# A nanobody on the charged helices of ribosome-recycling factor

Let us begin with an aspartate. It sat on a helix of our target, the ribosome-recycling factor of Orientia, with lysines on either side, and three residues of the starting nanobody converged on it. The structures and binding outcomes that follow all came from computation, and none was measured.

The target: MNHEELINSLTKKMNGALQVLDADLKGLRVGQASAYFLDPVQVEAYNSKVPILQVATISVSDTKTILVQVWDKSLVKAVKKAIMEANLGVSIISDDNQIIRLQLPIPSEERRKELVKIAHKYQEKSKIIVRNIRRDGIELIKQMEQNTECSKDEAHIYSKEIQELTDKYCDKIDKIIKLKEQDIINL

The starting nanobody: EVQLLESGGGEVQPGGSLRLSCAASGFTFSDYDTSWYRQAPGKQREWVSEISWKGRTFYAESVKGRFTISRDNAKNTLYLQMSSLRAEDTAVYYCAKEDITYSGGMKKHWGQGTLVTVKP

Numbering runs sequentially along each chain, without an antibody scheme. Our aspartate was target Asp171, met by Ser52, Trp53 and Arg56 of the binder's CDR2 loop. Around it, the binder's Asp31, Asp33 and Glu50 paired with target lysines, while Ile100 of CDR3 rested against target Lys172 and Ile176. Each variant was built on the best design so far and compared with it.

## Around target Asp171 and the edge of the site

Ser52His+Phe58Asp ranked far lower than the start. The serine had hydrogen-bonded to target Asp171, and the phenylalanine had lain across target Glu164, Asp167 and Lys168. No reliable pose emerged, so we can only infer that histidine crowded the site or that the new carboxylate was repelled.

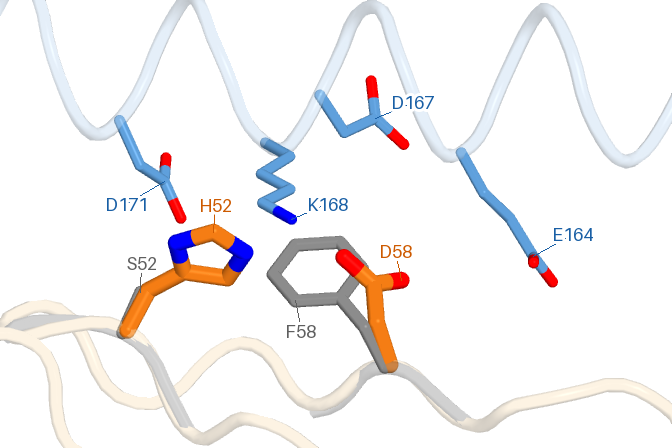
Ser52His+Phe58Asp laid onto the earlier pose, with old side chains gray, new ones orange, and target Glu164, Asp167, Lys168 and Asp171 blue. The close-ups each come from a single predicted structure, whose polar contacts are dashed; some don't hold up in repeat predictions, and the text doesn't count them.

Tyr102Asn+Met106Ile ranked about the same and was not kept. Binder position 102 traded a faint touch on target Asp22 for one on Asp183, and position 106 lost its slight contact with target Asn15. Binder Glu98 gained a salt bridge to target Lys172, without net benefit.

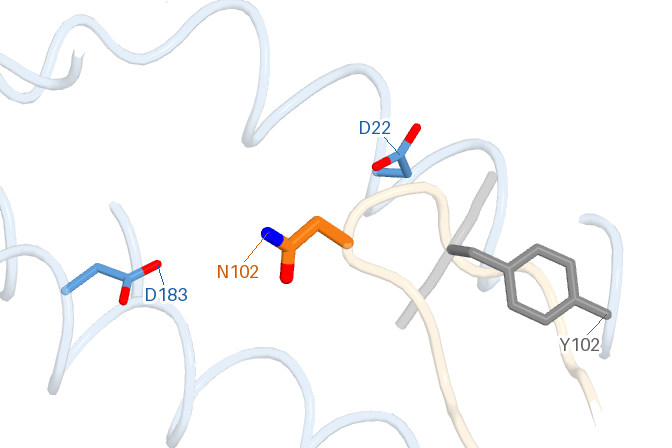
Tyr102Asn near target Asp22 and Asp183, with the old binder laid onto the new pose.

Ser52Lys+Phe58Tyr was far inferior by the score and could not be placed with confidence. Lysine might seem a natural partner for target Asp171, but it may have been too long for the serine's place. Tyrosine also brought a hydroxyl to the surface phenylalanine had covered.

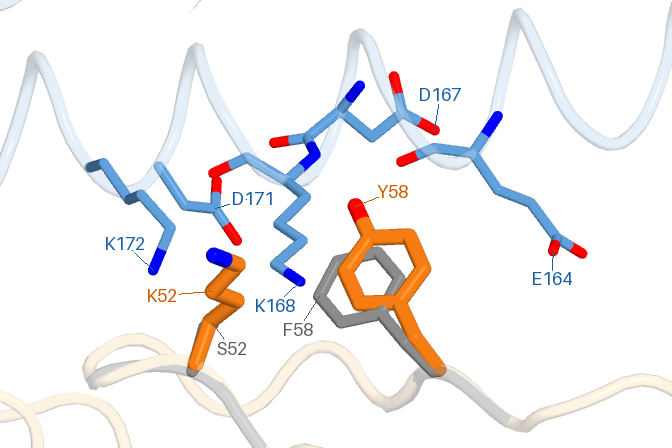
Ser52Lys+Phe58Tyr on the earlier pose, with target Glu164, Asp167, Lys168, Asp171 and Lys172.

With Ser52Lys+Ser103Lys, predicted binding was much weaker, and the pose was uncertain. Binder Ser103 had only grazed target Asp22 and Lys26. Both new charges could have met repulsion from target lysines.

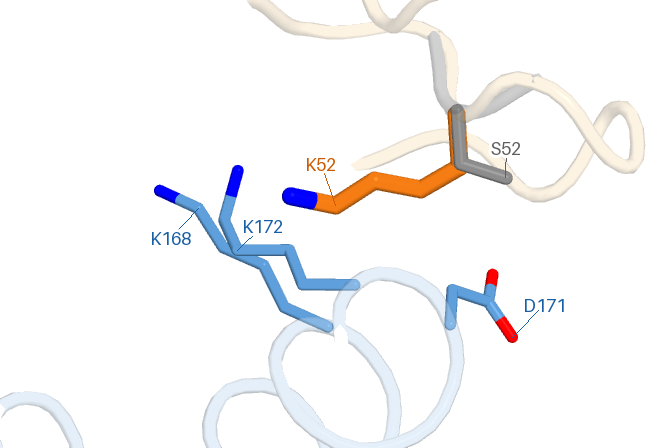
Ser52Lys on the earlier pose, beside target Lys168, Asp171 and Lys172.

## The charged helix and the loops along it

Asp33Ser+Arg56Tyr ranked far worse and gave no dependable pose. The aspartate had formed a salt bridge with target Lys172, and the arginine another with target Asp171. Neutral replacements presumably undid this matching of opposite charges.

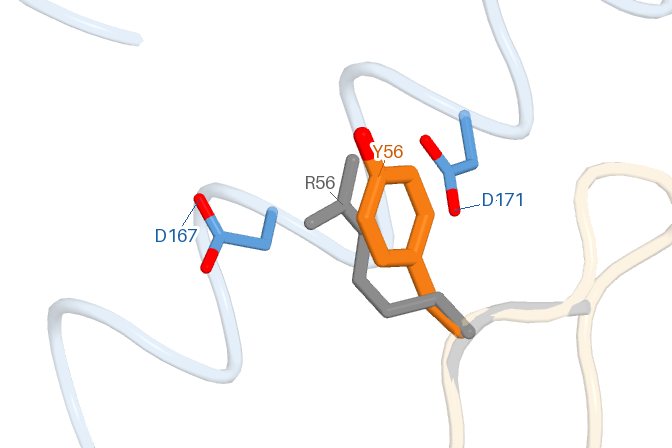
Arg56Tyr on the earlier pose, beside target Asp167 and Asp171.

Asp31Tyr+Glu50Tyr+Phe58Tyr was expected to reduce affinity greatly. Binder Asp31 had paired with target Lys178, and binder Glu50 with target Lys168 and Lys172. The new arrangement was unresolved, but lost charge and added bulk were both plausible causes.

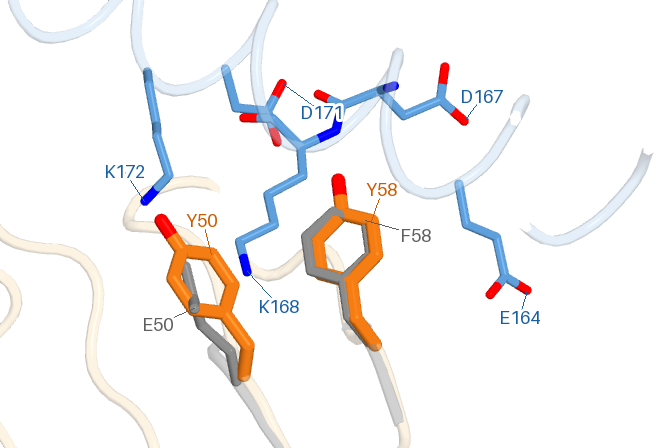
Glu50Tyr+Phe58Tyr on the earlier pose, with target Glu164, Asp167, Lys168, Asp171 and Lys172.

Thr101Ser+Lys108Pro ranked lower, without a trustworthy pose. The threonine had merely brushed target Asp22 and the lysine had no steady partner, so contacts did not explain the loss. Proline may have disturbed the shape of CDR3.

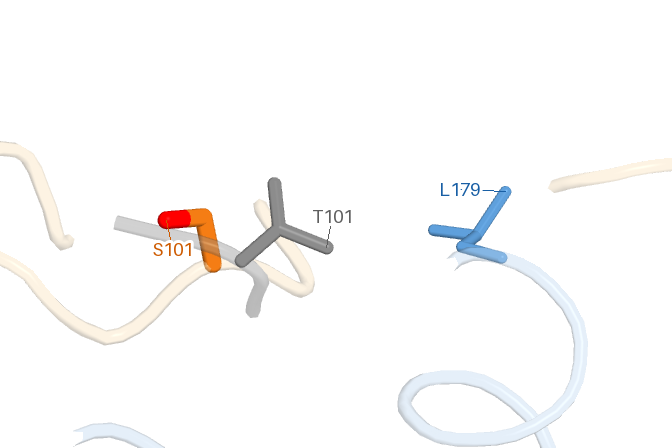
Thr101Ser, shown with target Leu179.

Asp33Gln+Ser52His+Phe58Val ranked far lower, and its placement was unclear. It removed the charge facing target Lys172, enlarged the residue at target Asp171 and shrank the cover over target Lys168. Any of these might have mattered.

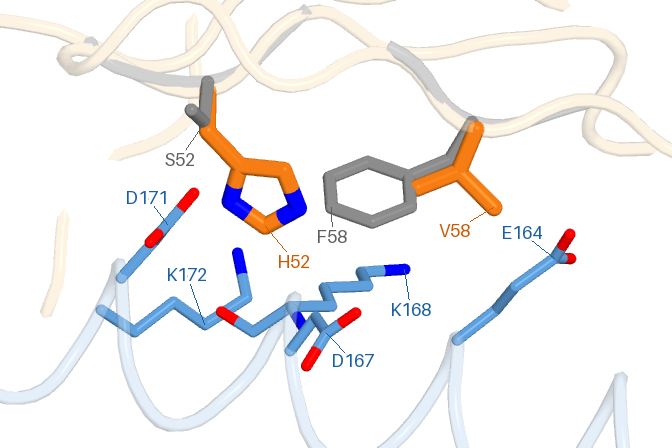
Ser52His+Phe58Val on the earlier pose, with target Glu164, Asp167, Lys168, Asp171 and Lys172.

For Trp53Tyr+Tyr102Pro, predicted binding was weaker. The tryptophan had hydrogen-bonded to the backbone of target Asp171 and leaned on Asp174, Lys175 and Lys178. A smaller ring perhaps could not do both jobs, though there was no firm pose to show it.

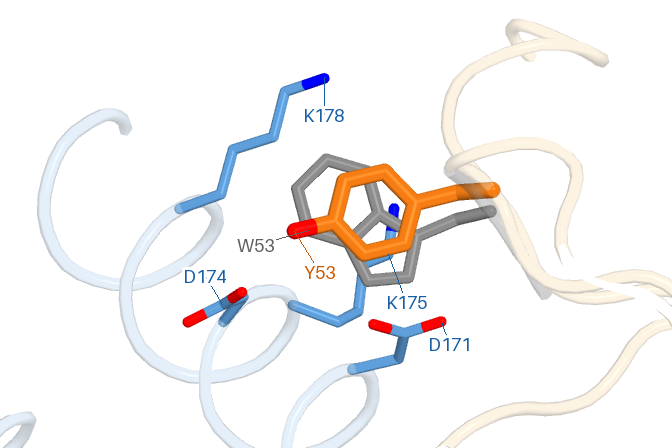
Trp53Tyr among target Asp171, Asp174, Lys175 and Lys178.

Asp31Ser+Arg56Thr+Phe58Thr was far inferior by the score and found no convincing pose. Short, neutral side chains probably could not replace the salt bridges to target Lys178 and Asp171, or the broad aromatic face. The start remained the best design so far.

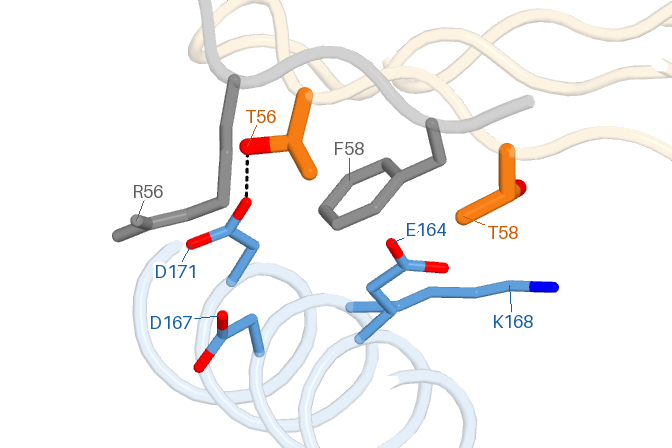
Arg56Thr+Phe58Thr beside target Glu164, Asp167, Lys168 and Asp171.

## CDR3 and the surface around target Asp22

Gly104Asn+Met106Ile ranked far higher and became the best design so far. The contacts explained little: binder position 104 had no steady partner before or after, and position 106 still only brushed target Asn15. Binder Glu98 gained a salt bridge to target Lys172, but both that bridge and Ile106 had appeared earlier without a gain. Asparagine may have restrained the loop where glycine left it flexible, although it was never tried alone.

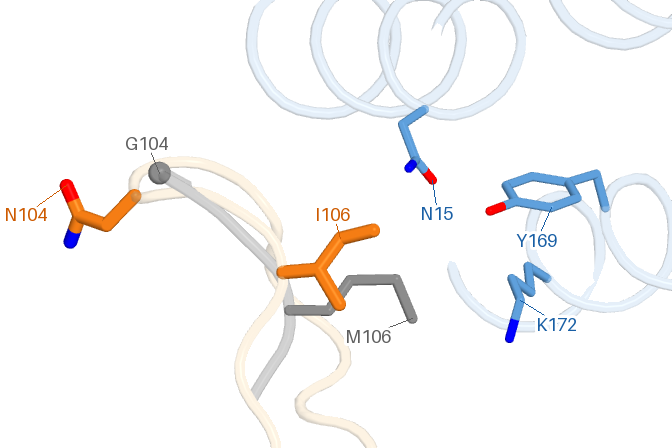
Gly104Asn+Met106Ile with target Asn15, Tyr169 and Lys172.

Asp31Tyr+Tyr102Trp ranked far worse. The new tyrosine lay against target Lys178 and Leu179, and the tryptophan firmed up light contacts with target Asp22 and Ile176. However, binder position 31 lost its salt bridge to target Lys178 and its backbone hydrogen bond to Lys175, while binder Lys54 lost a bridge to target Asp171. Extra packing apparently did not repay those losses.

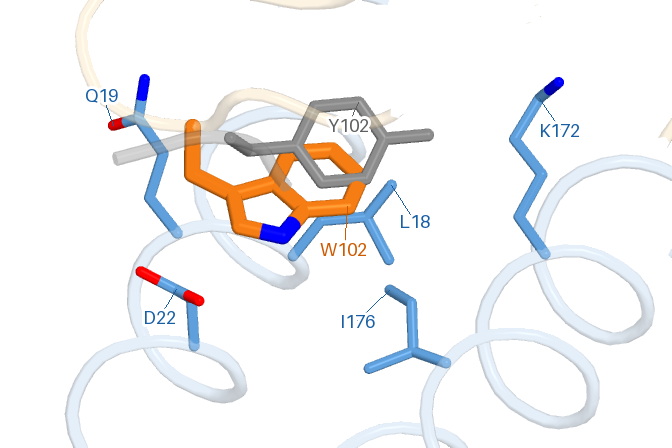
Tyr102Trp among target Leu18, Gln19, Asp22, Lys172 and Ile176.

Phe58Tyr+Tyr102His was expected to reduce affinity sharply, and no clear pose emerged. Binder Tyr102 had made only glancing contacts, so suspicion fell on the added hydroxyl near target Glu164, Asp167 and Lys168, but the two changes could not be separated.

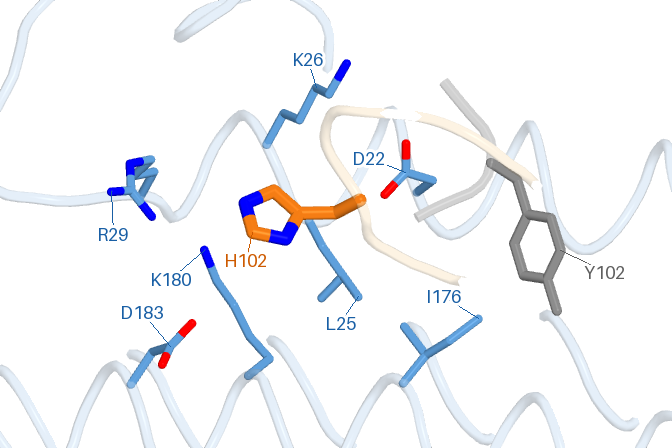
Tyr102His on the earlier pose, with target residues including Asp22, Leu25, Ile176 and Lys180.

Phe58Gly+Ile100Thr+Thr101Val ranked far lower. Glycine kept none of the ring's contacts, binder position 100 shifted from target Ile176 to Lys175 and Leu179, and position 101 still grazed target Asp22. Salt bridges from binder Glu50 to target Lys172 and from binder Lys64 to target Glu164 disappeared, as did a close approach between two glutamates. That side of the interface seemed to have loosened.

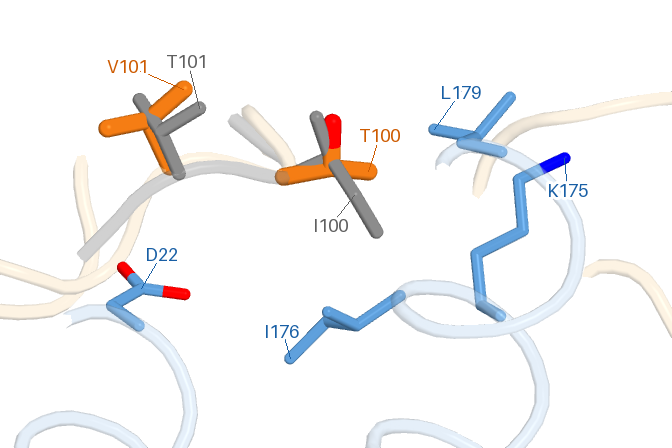
Ile100Thr+Thr101Val with target Asp22, Lys175, Ile176 and Leu179.

Tyr102Phe+Ser103Gly was inferior by the score. Where the old residues had made only light contact, phenylalanine settled against target Asp22, Leu25, Ile176 and Lys180, and the glycine backbone hydrogen-bonded to Asp22. These richer contacts left the decline unexplained.

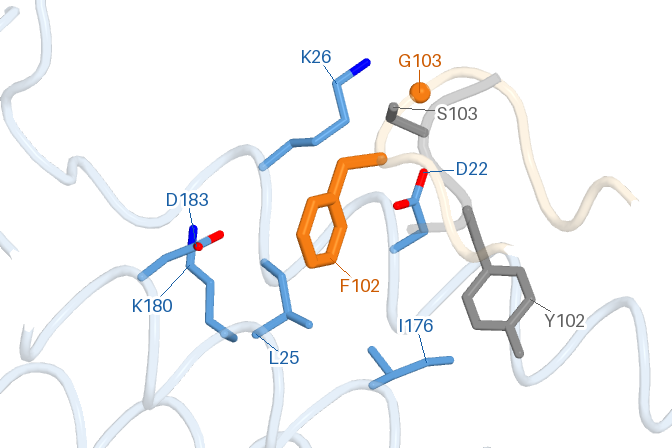
Tyr102Phe+Ser103Gly near target Asp22, Leu25, Ile176 and Lys180, with the old binder laid onto the new pose.

Glu98Leu+Tyr102Pro+Ser103Gly was superior by the score, and all three changes were carried forward. Leucine replaced the salt bridge to target Lys172 with packing, which a lysine's long hydrocarbon stem allows. Proline rested on target Leu179 and Lys180, and the glycine backbone again bonded to target Asp22. Meanwhile binder Glu50 lost its bridge to target Lys168, and binder Arg56 its packing on target Asp167. Since the proline and glycine had each appeared in a losing variant, the benefit probably depended on the combination or on the leucine.

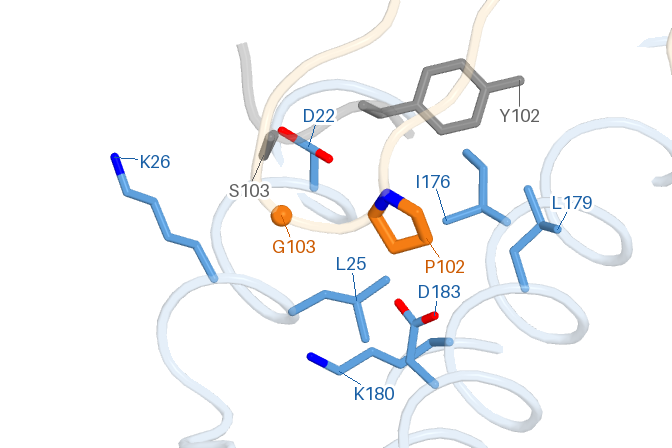
Tyr102Pro+Ser103Gly near target Asp22, Leu179 and Lys180, with the old binder laid onto the new pose.

## CDR2 at target Asp171

With Ser52Asn+Lys107Thr, predicted binding was stronger, and this became the best design so far. Asparagine preserved the hydrogen bond to target Asp171, while binder position 107 had no lasting contact in either form. Binder Ile106 gained packing on target Asp22, but binder Trp53 left target Lys178, and binder Lys54 lost its packing on target Asp171 and its bridge to Asp174. This mixed exchange gave neither change clear credit.

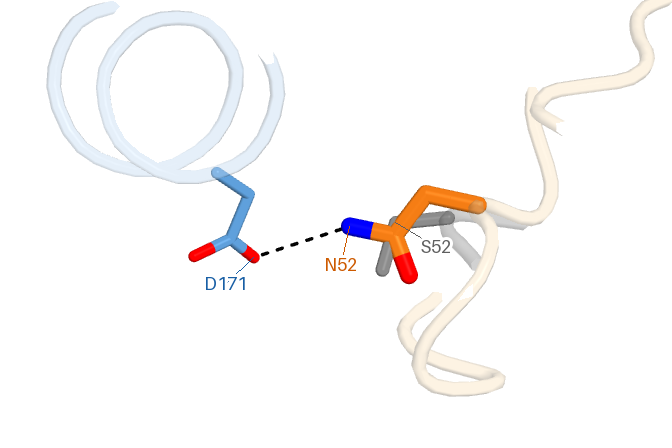
Ser52Asn beside target Asp171.

Glu50Asp+Asn52Gly+Arg56His ranked far worse and yielded no credible pose. The shorter acid may have fallen short of target Lys172, glycine had no side chain to offer target Asp171, and mostly neutral histidine was unlikely to sustain arginine's bridges to target Asp167 and Asp171.

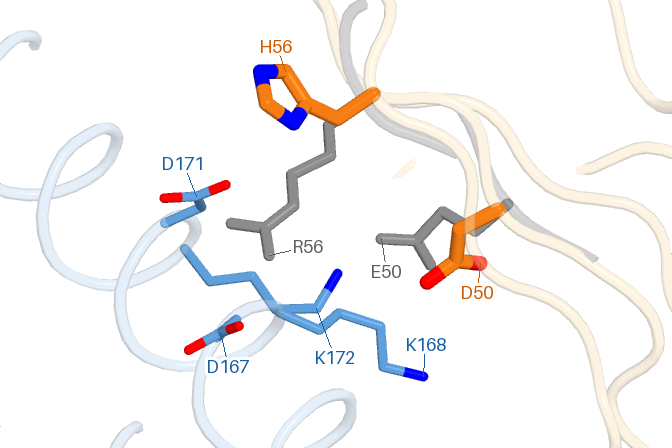
Glu50Asp+Arg56His on the earlier pose, with target Asp167, Lys168, Asp171 and Lys172.

## The interface as a whole

The best design overall carried Ser52Asn+Glu98Leu+Tyr102Pro+Ser103Gly+Gly104Asn+Met106Ile+Lys107Thr. It ranked far higher than the start, and its interface was predicted with confidence.

Its sequence: EVQLLESGGGEVQPGGSLRLSCAASGFTFSDYDTSWYRQAPGKQREWVSEINWKGRTFYAESVKGRFTISRDNAKNTLYLQMSSLRAEDTAVYYCAKLDITPGNGITKHWGQGTLVTVKP

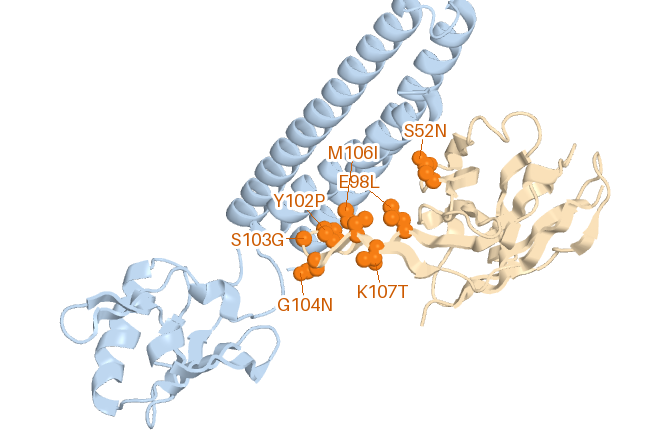
The final complex, with the target pale blue, the binder pale orange and side chains that differ from the start as orange spheres.

So what did this target want? Along its charged helix, the predictions favored complementary charges: binder Asp33 and Glu50 facing target Lys172, and binder Lys54 and Arg56 facing target Asp171. They favored a compact hydrogen-bonding residue, serine or asparagine, at binder position 52, with binder Asp31, Trp53 and Phe58 retained.

In CDR3, they favored modest nonpolar side chains at positions 98, 100, 102 and 106, against a target surface that included Leu18, Ile176 and Leu179. Glycines at binder positions 103 and 105 offered their backbones to target Asp22.

The predictions argued against histidine or lysine at binder position 52 and against replacing binder Asp31, Asp33, Glu50, Arg56 or Phe58. Every variant that did so ranked far lower, although each carried more than one change. They also warned against adding aromatic bulk at the expense of established polar contacts.